# A nanobody against a bacterial nucleotidyltransferase

A proline on a loop of the target, a bacterial nucleotidyltransferase, offers its ring to several side chains of the starting nanobody. Nearby are a strand surface with a methionine, a lysine and an aspartate, and a mostly polar helical patch. All structures and binding changes here come from computation, and none has been observed in an experiment.

Target sequence: MNNEIKIDIPHEKIAEFCKKNHIMKLSFFGSVLREDFGPDSDIDVLVDFIPGMGPGFFGLSHMELELSDIIGRKVDLRTPNELSRYFRDEVVSSARTEYAEG

Starting nanobody: QVQLVESGGGLVQAGGSLRLSCAASGFTVSSYPMAWYRQAPGKEREWVAAIAAGDGRTKYADSVKGRFTISRDNAKNTVYLQMNSLKPEDTAVYYCYVRLDSDYWGQGTQVTVSA

Residues are numbered sequentially along each chain, without an antibody numbering scheme. Substitutions are always in the nanobody, and each mutant is compared with the baseline, the best design so far.

## The helical patch and the proline loop

What do Y32->F, A53->Y and D101->S do together?

Prediction: The mutant is predicted to bind far more weakly, with no reliable placement on the target. F32 lacks the hydroxyl with which Y32 can hydrogen-bond to target R88. Tyrosine may also be too large at 53, where the backbone bonds to target K25 and D48. D101 only grazes target N81.

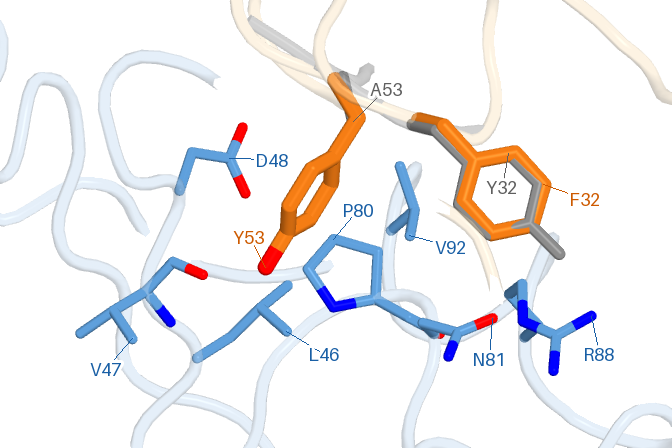
A53->Y and Y32->F overlaid on the baseline pose near target D48, P80, N81 and R88, with old side chains gray, new ones orange and target residues blue. In every panel, a dashed line is a polar contact in that particular model; the description keeps to bonds found in a majority of the models.

How does the nanobody take M34->R with L100->V?

Prediction: The modelled interaction gets much weaker and its geometry becomes uncertain. M34 hardly reaches target P51 and usually faces a nanobody's core, where a charge could disturb the fold. Branched valine might shift the CDR3 backbone that bonds to target N81.

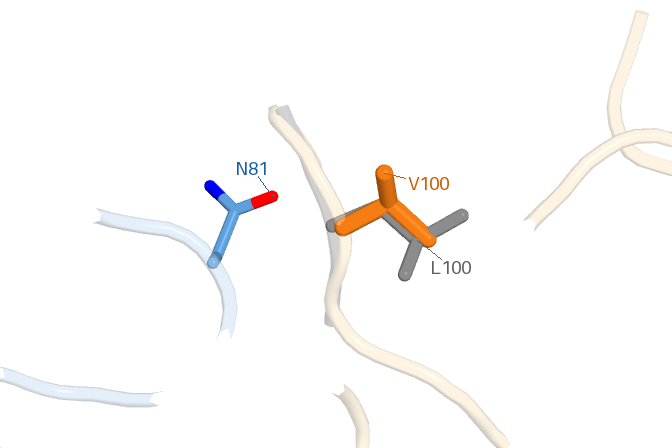
L100->V superimposed on the baseline pose beside target N81.

What follows from P33->Y, R57->T and Y97->I?

Prediction: Predicted affinity falls steeply, and no dependable complex emerges. In the baseline, P33 rests against target D48 and P51, R57 against target A100, and Y97 against target P51 and G52. Tyrosine may overfill the proline's space, but all three contacts are altered at once.

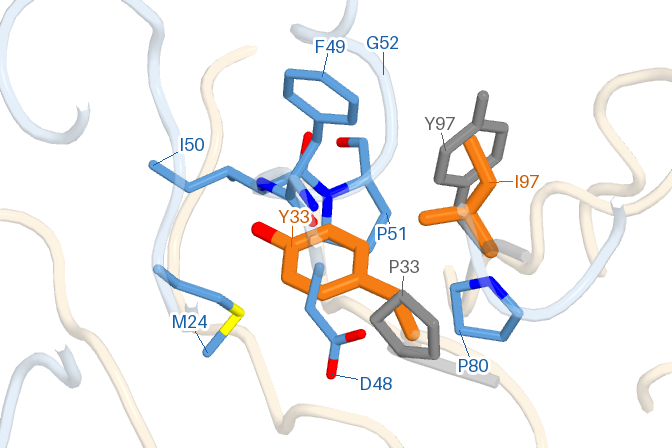
P33->Y and Y97->I overlaid on the baseline pose around target D48, P51 and G52.

## CDR2 and the strand surface

What happens with A52->S and A53->S?

Prediction: This mutant is predicted to bind more tightly and becomes the baseline. S52 keeps the alanine's contacts with target M24, K25 and D48. S53 retains the backbone hydrogen bonds to target K25 and D48 and adds a side-chain bond to D48. Serine plausibly suits this charged spot by supplying a hydroxyl with little bulk. Elsewhere, P33 gains contact with target M24, and D101 a backbone bond to target N81.

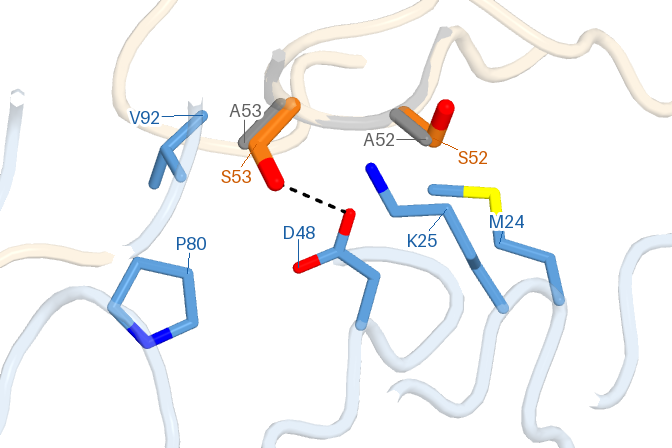
A53->S and A52->S beside target M24, K25 and D48.

And S53->V paired with T58->Y?

Prediction: Predicted affinity falls, so the baseline stands. V53 keeps the backbone bonds and touches target D48, P80 and V92, but cannot make serine's side-chain bond. Y58 turns a glancing contact into packing and a backbone bond with target G102. Meanwhile Y32 loses target P80, and D101 its bond to target N81. The new packing apparently fails to repay these losses.

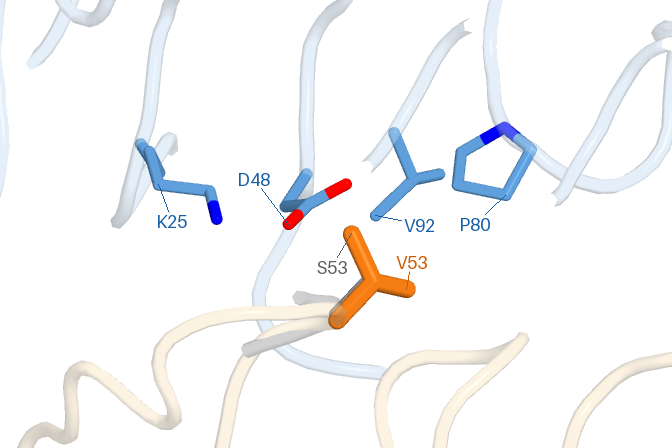
S53->V among target K25, D48, P80 and V92.

How do S31->M, P33->M and A50->F fare?

Prediction: The combination is predicted to be very harmful, leaving no trustworthy pose. Methionine cannot reproduce the hydrogen bond from S31 to target D89. P33 and A50 both already touch target M24, so enlarging them may push the surfaces apart.

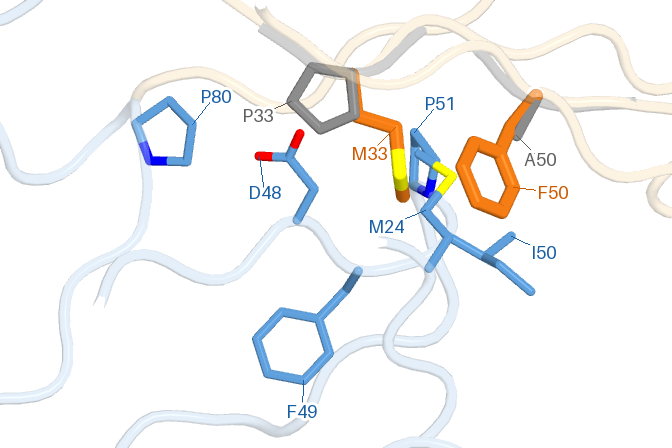
P33->M and A50->F placed on the baseline pose near target M24, D48 and P51.

What is the effect of M34->Q and K59->W?

Prediction: The modelled interaction weakens sharply, and the nanobody finds no clear position. K59 lies against target I50 and forms a salt bridge with target E101. Tryptophan replaces that flexible chain with a broad ring that may not fit, while glutamine puts a polar group at the probably buried position 34.

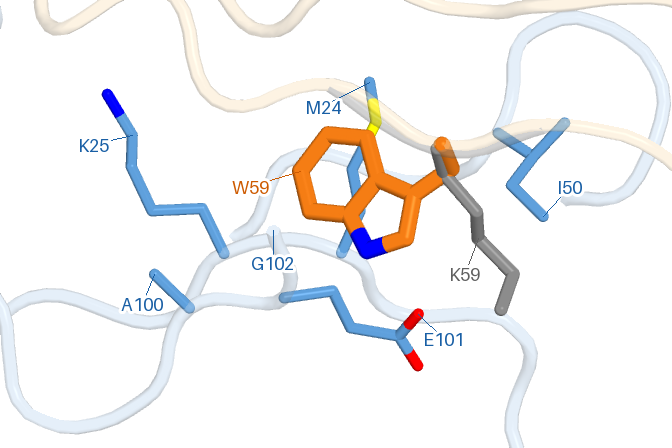
K59->W overlaid on the baseline pose near target M24, I50 and E101.

Where do A35->L, R57->A and R99->N lead?

Prediction: They lead to a large drop in predicted affinity and an unresolved binding mode. A35 sits against target P51, perhaps with no room for leucine, and alanine at 57 probably falls short of target A100. R99 has no consistent target contact in this baseline.

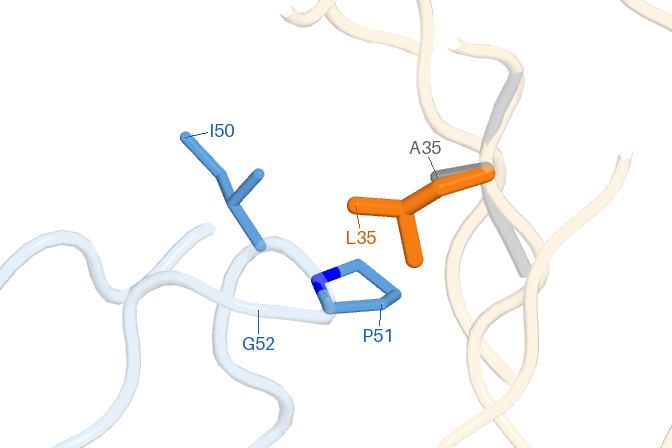
A35->L superimposed on the baseline pose beside target I50, P51 and G52.

What comes of K59->L with Y97->N?

Prediction: Predicted affinity rises, and both substitutions enter the baseline. L59 gives up the salt bridge but nestles against target M24, I50 and E101, suggesting that this spot rewards a moderate hydrophobic side chain. N97 keeps target P51 and loses G52, while R99 gains a hydrogen bond to the backbone of target G54. Three other contacts disappear: P33 with target M24, S52 with target D48, and D101's bond to target N81.

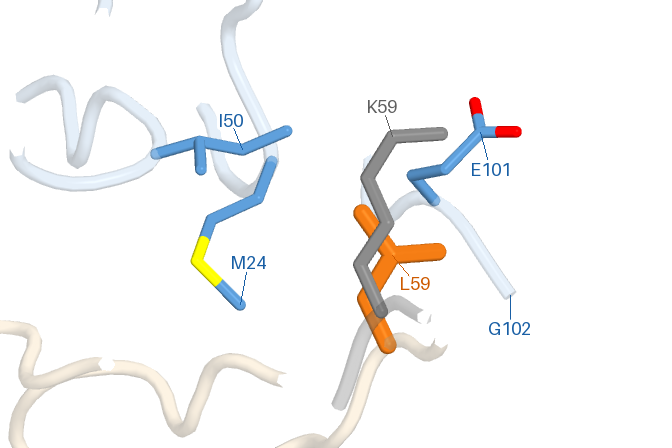
K59->L among target M24, I50 and E101.

How about G54->A, L59->F and D101->S?

Prediction: The mutant is predicted to bind much more weakly and cannot be placed with confidence. Like tryptophan, phenylalanine may be too bulky at 59. The nanobody's G54 only brushes target K25 and V92, but its flexibility could matter to the CDR2 turn. D101 has little contact to lose.

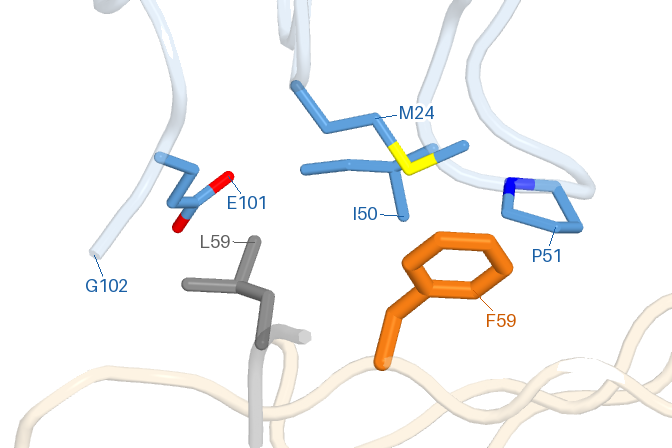
L59->F beside target M24, I50 and E101.

What do S52->G and R57->K change?

Prediction: The modelled interaction gets weaker. S52 packs against target M24 and K25, whereas glycine merely skims target M24 and D48. K57 keeps both the positive charge and the contact with target A100, so the missing side chain at 52 is the likelier cause.

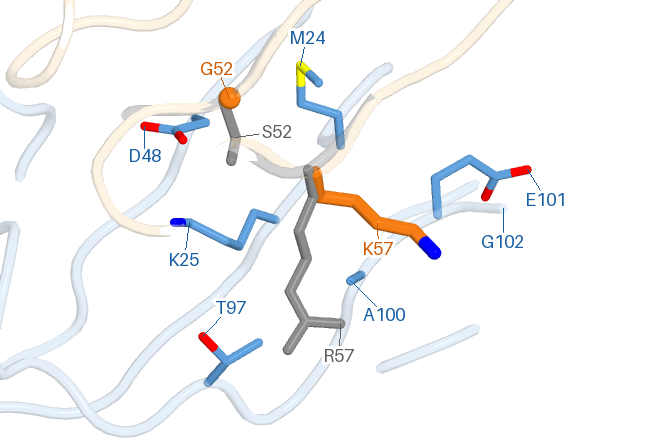
R57->K and S52->G near target M24, K25, D48 and A100.

What results from P33->E together with S52->Y?

Prediction: The pair is predicted to be strongly harmful, with no credible pose. Glutamate would bring a negative charge next to target D48, where proline offers an uncharged ring. Tyrosine may overcrowd the space that S52 occupies against target M24 and K25.

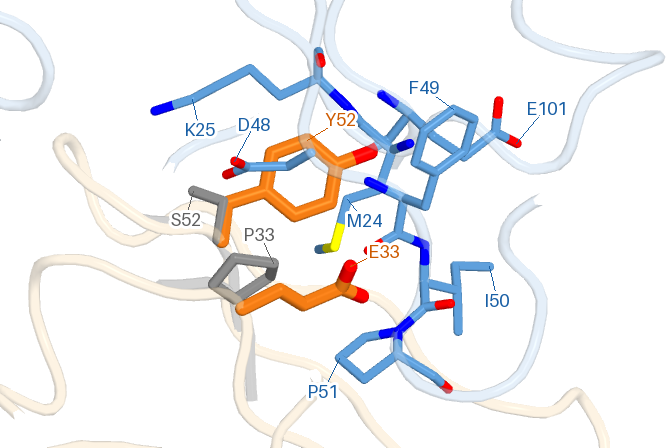
P33->E and S52->Y overlaid on the baseline pose around target M24, K25, D48 and P51.

What if S53->A and N97->Y restore two starting residues?

Prediction: Predicted affinity drops sharply, and the placement becomes unreliable. Alanine forfeits the side-chain bond to target D48, while tyrosine adds bulk beside target P51. Both residues are accommodated in the starting design, however, so the contacts do not explain so large a loss.

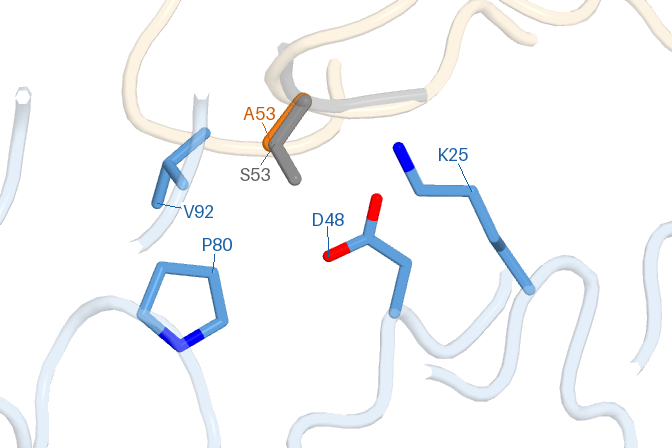
S53->A placed on the baseline pose near target K25, D48 and V92.

## CDR3 and CDR1 along the target's loop and helices

How does CDR3 respond to R99->G and L100->P?

Prediction: The modelled interaction becomes far weaker and has no settled geometry. Glycine removes the side chain that touches target G54 and bonds to its backbone. L100 now scarcely meets target N81, but a glycine followed by a proline could reshape this short loop.

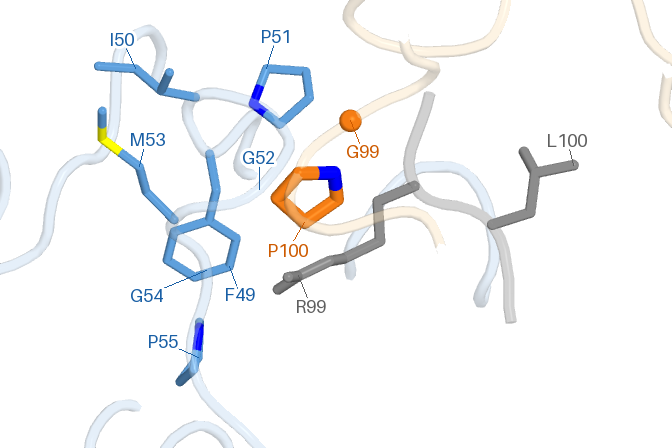
R99->G and L100->P superimposed on the baseline pose beside target residues F49 to P55.

What about S30->N and R99->K?

Prediction: This mutant is predicted to bind more weakly. K99 keeps the charge but loses the bond and packing at target G54, only grazing target P51. Arginine's longer reach may matter in this baseline. N30 loses serine's faint contact with target V92.

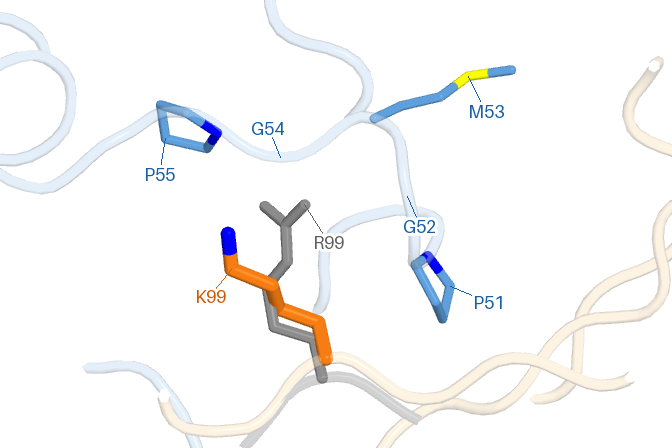
R99->K next to target P51 and G54.

What is the outcome of P33->H with D101->L?

Prediction: Predicted affinity falls a long way, and no convincing complex forms. Histidine is larger and more polar than the proline lying against target D48 and P51, and it frees a constrained backbone. D101 is marginal at target N81, though a leucine there could affect CDR3's shape.

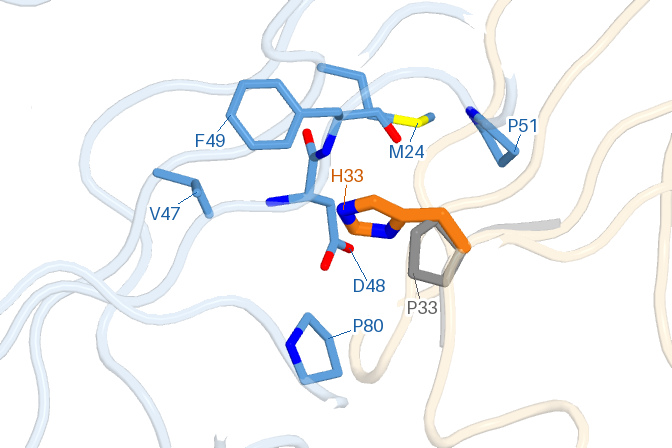
P33->H overlaid on the baseline pose near target M24, D48 and P51.

How do S30->L, Y32->H and N97->Y act in combination?

Prediction: The modelled interaction gets stronger, and this mutant becomes the baseline. H32 still sits against target P80, N81 and R88, without tyrosine's hydrogen bond to R88. L30 lightly touches target V92 and S93. Y97 covers target P51 and regains G52, while R99 loses its bond to target G54. Broader packing may help, but no substitution can be credited alone. Since Y97 is accepted here, S53->A looks the likelier cause of their earlier joint loss.

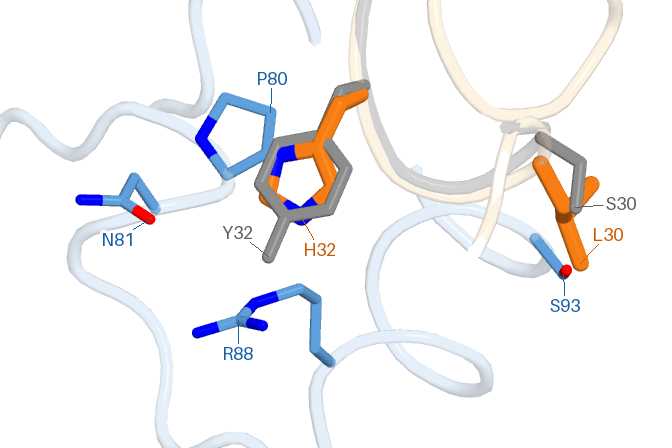
Y32->H and S30->L near target P80, N81, R88 and S93.

What do T28->R and P33->L bring?

Prediction: The mutant is predicted to bind far more weakly, with no reliable pose, and the baseline stays. T28 is at the fringe near target D89, which arginine could in principle attract. Leucine is hydrophobic but lacks proline's compact ring, which may be what fits against target D48 and P51.

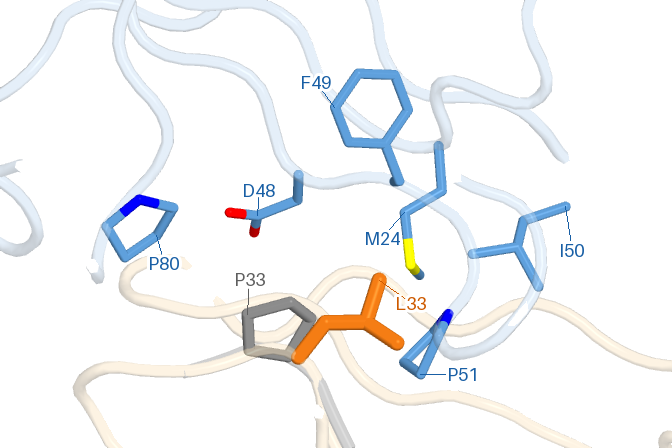
P33->L placed on the baseline pose near target M24, D48 and P51.

## The resulting complex

The best design carries S30->L, Y32->H, A52->S, A53->S and K59->L, with tyrosine back at 97. It is predicted to bind much more tightly than the starting nanobody, and its interface is modelled with confidence.

Final nanobody: QVQLVESGGGLVQAGGSLRLSCAASGFTVLSHPMAWYRQAPGKEREWVAAISSGDGRTLYADSVKGRFTISRDNAKNTVYLQMNSLKPEDTAVYYCYVRLDSDYWGQGTQVTVSA

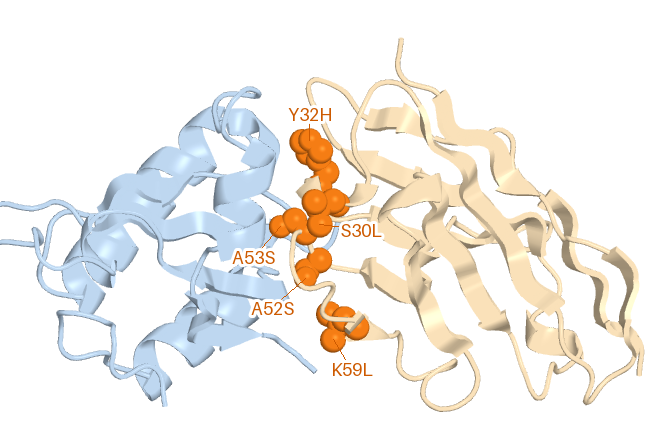
The whole final complex, with the target pale blue, the nanobody pale orange and side chains that differ from the start as orange spheres.

## What the target wants from a binder

Around target P51, the predictions favor compact P33 and A35, with Y97 alongside, although asparagine is also accepted at 97. Every mutant replacing P33 fares much worse, always in company with other substitutions. Framework Y37 bonds to the backbone of target P51 and W47 covers target I50 and M53, but neither is tested by substitution.

At target K25 and D48, the predictions favor small hydroxyl-bearing residues at 52 and 53, both of which make hydrogen bonds in the final model. D55 adds a salt bridge to target K25, and R57 rests on target A100. Beside target M24 and I50, they favor a small A50 and an aliphatic L59, even at the cost of a salt bridge. The helical patch takes S31, bonded to target D89, and a polar ring at 32.

The predictions argue against large side chains at 33, 35, 50, 52 and 53, aromatic rings at 59, glycine at 52, and polar replacements for M34. These cautions are inferred from combined substitutions, but together they point to a close fit with little room for added bulk.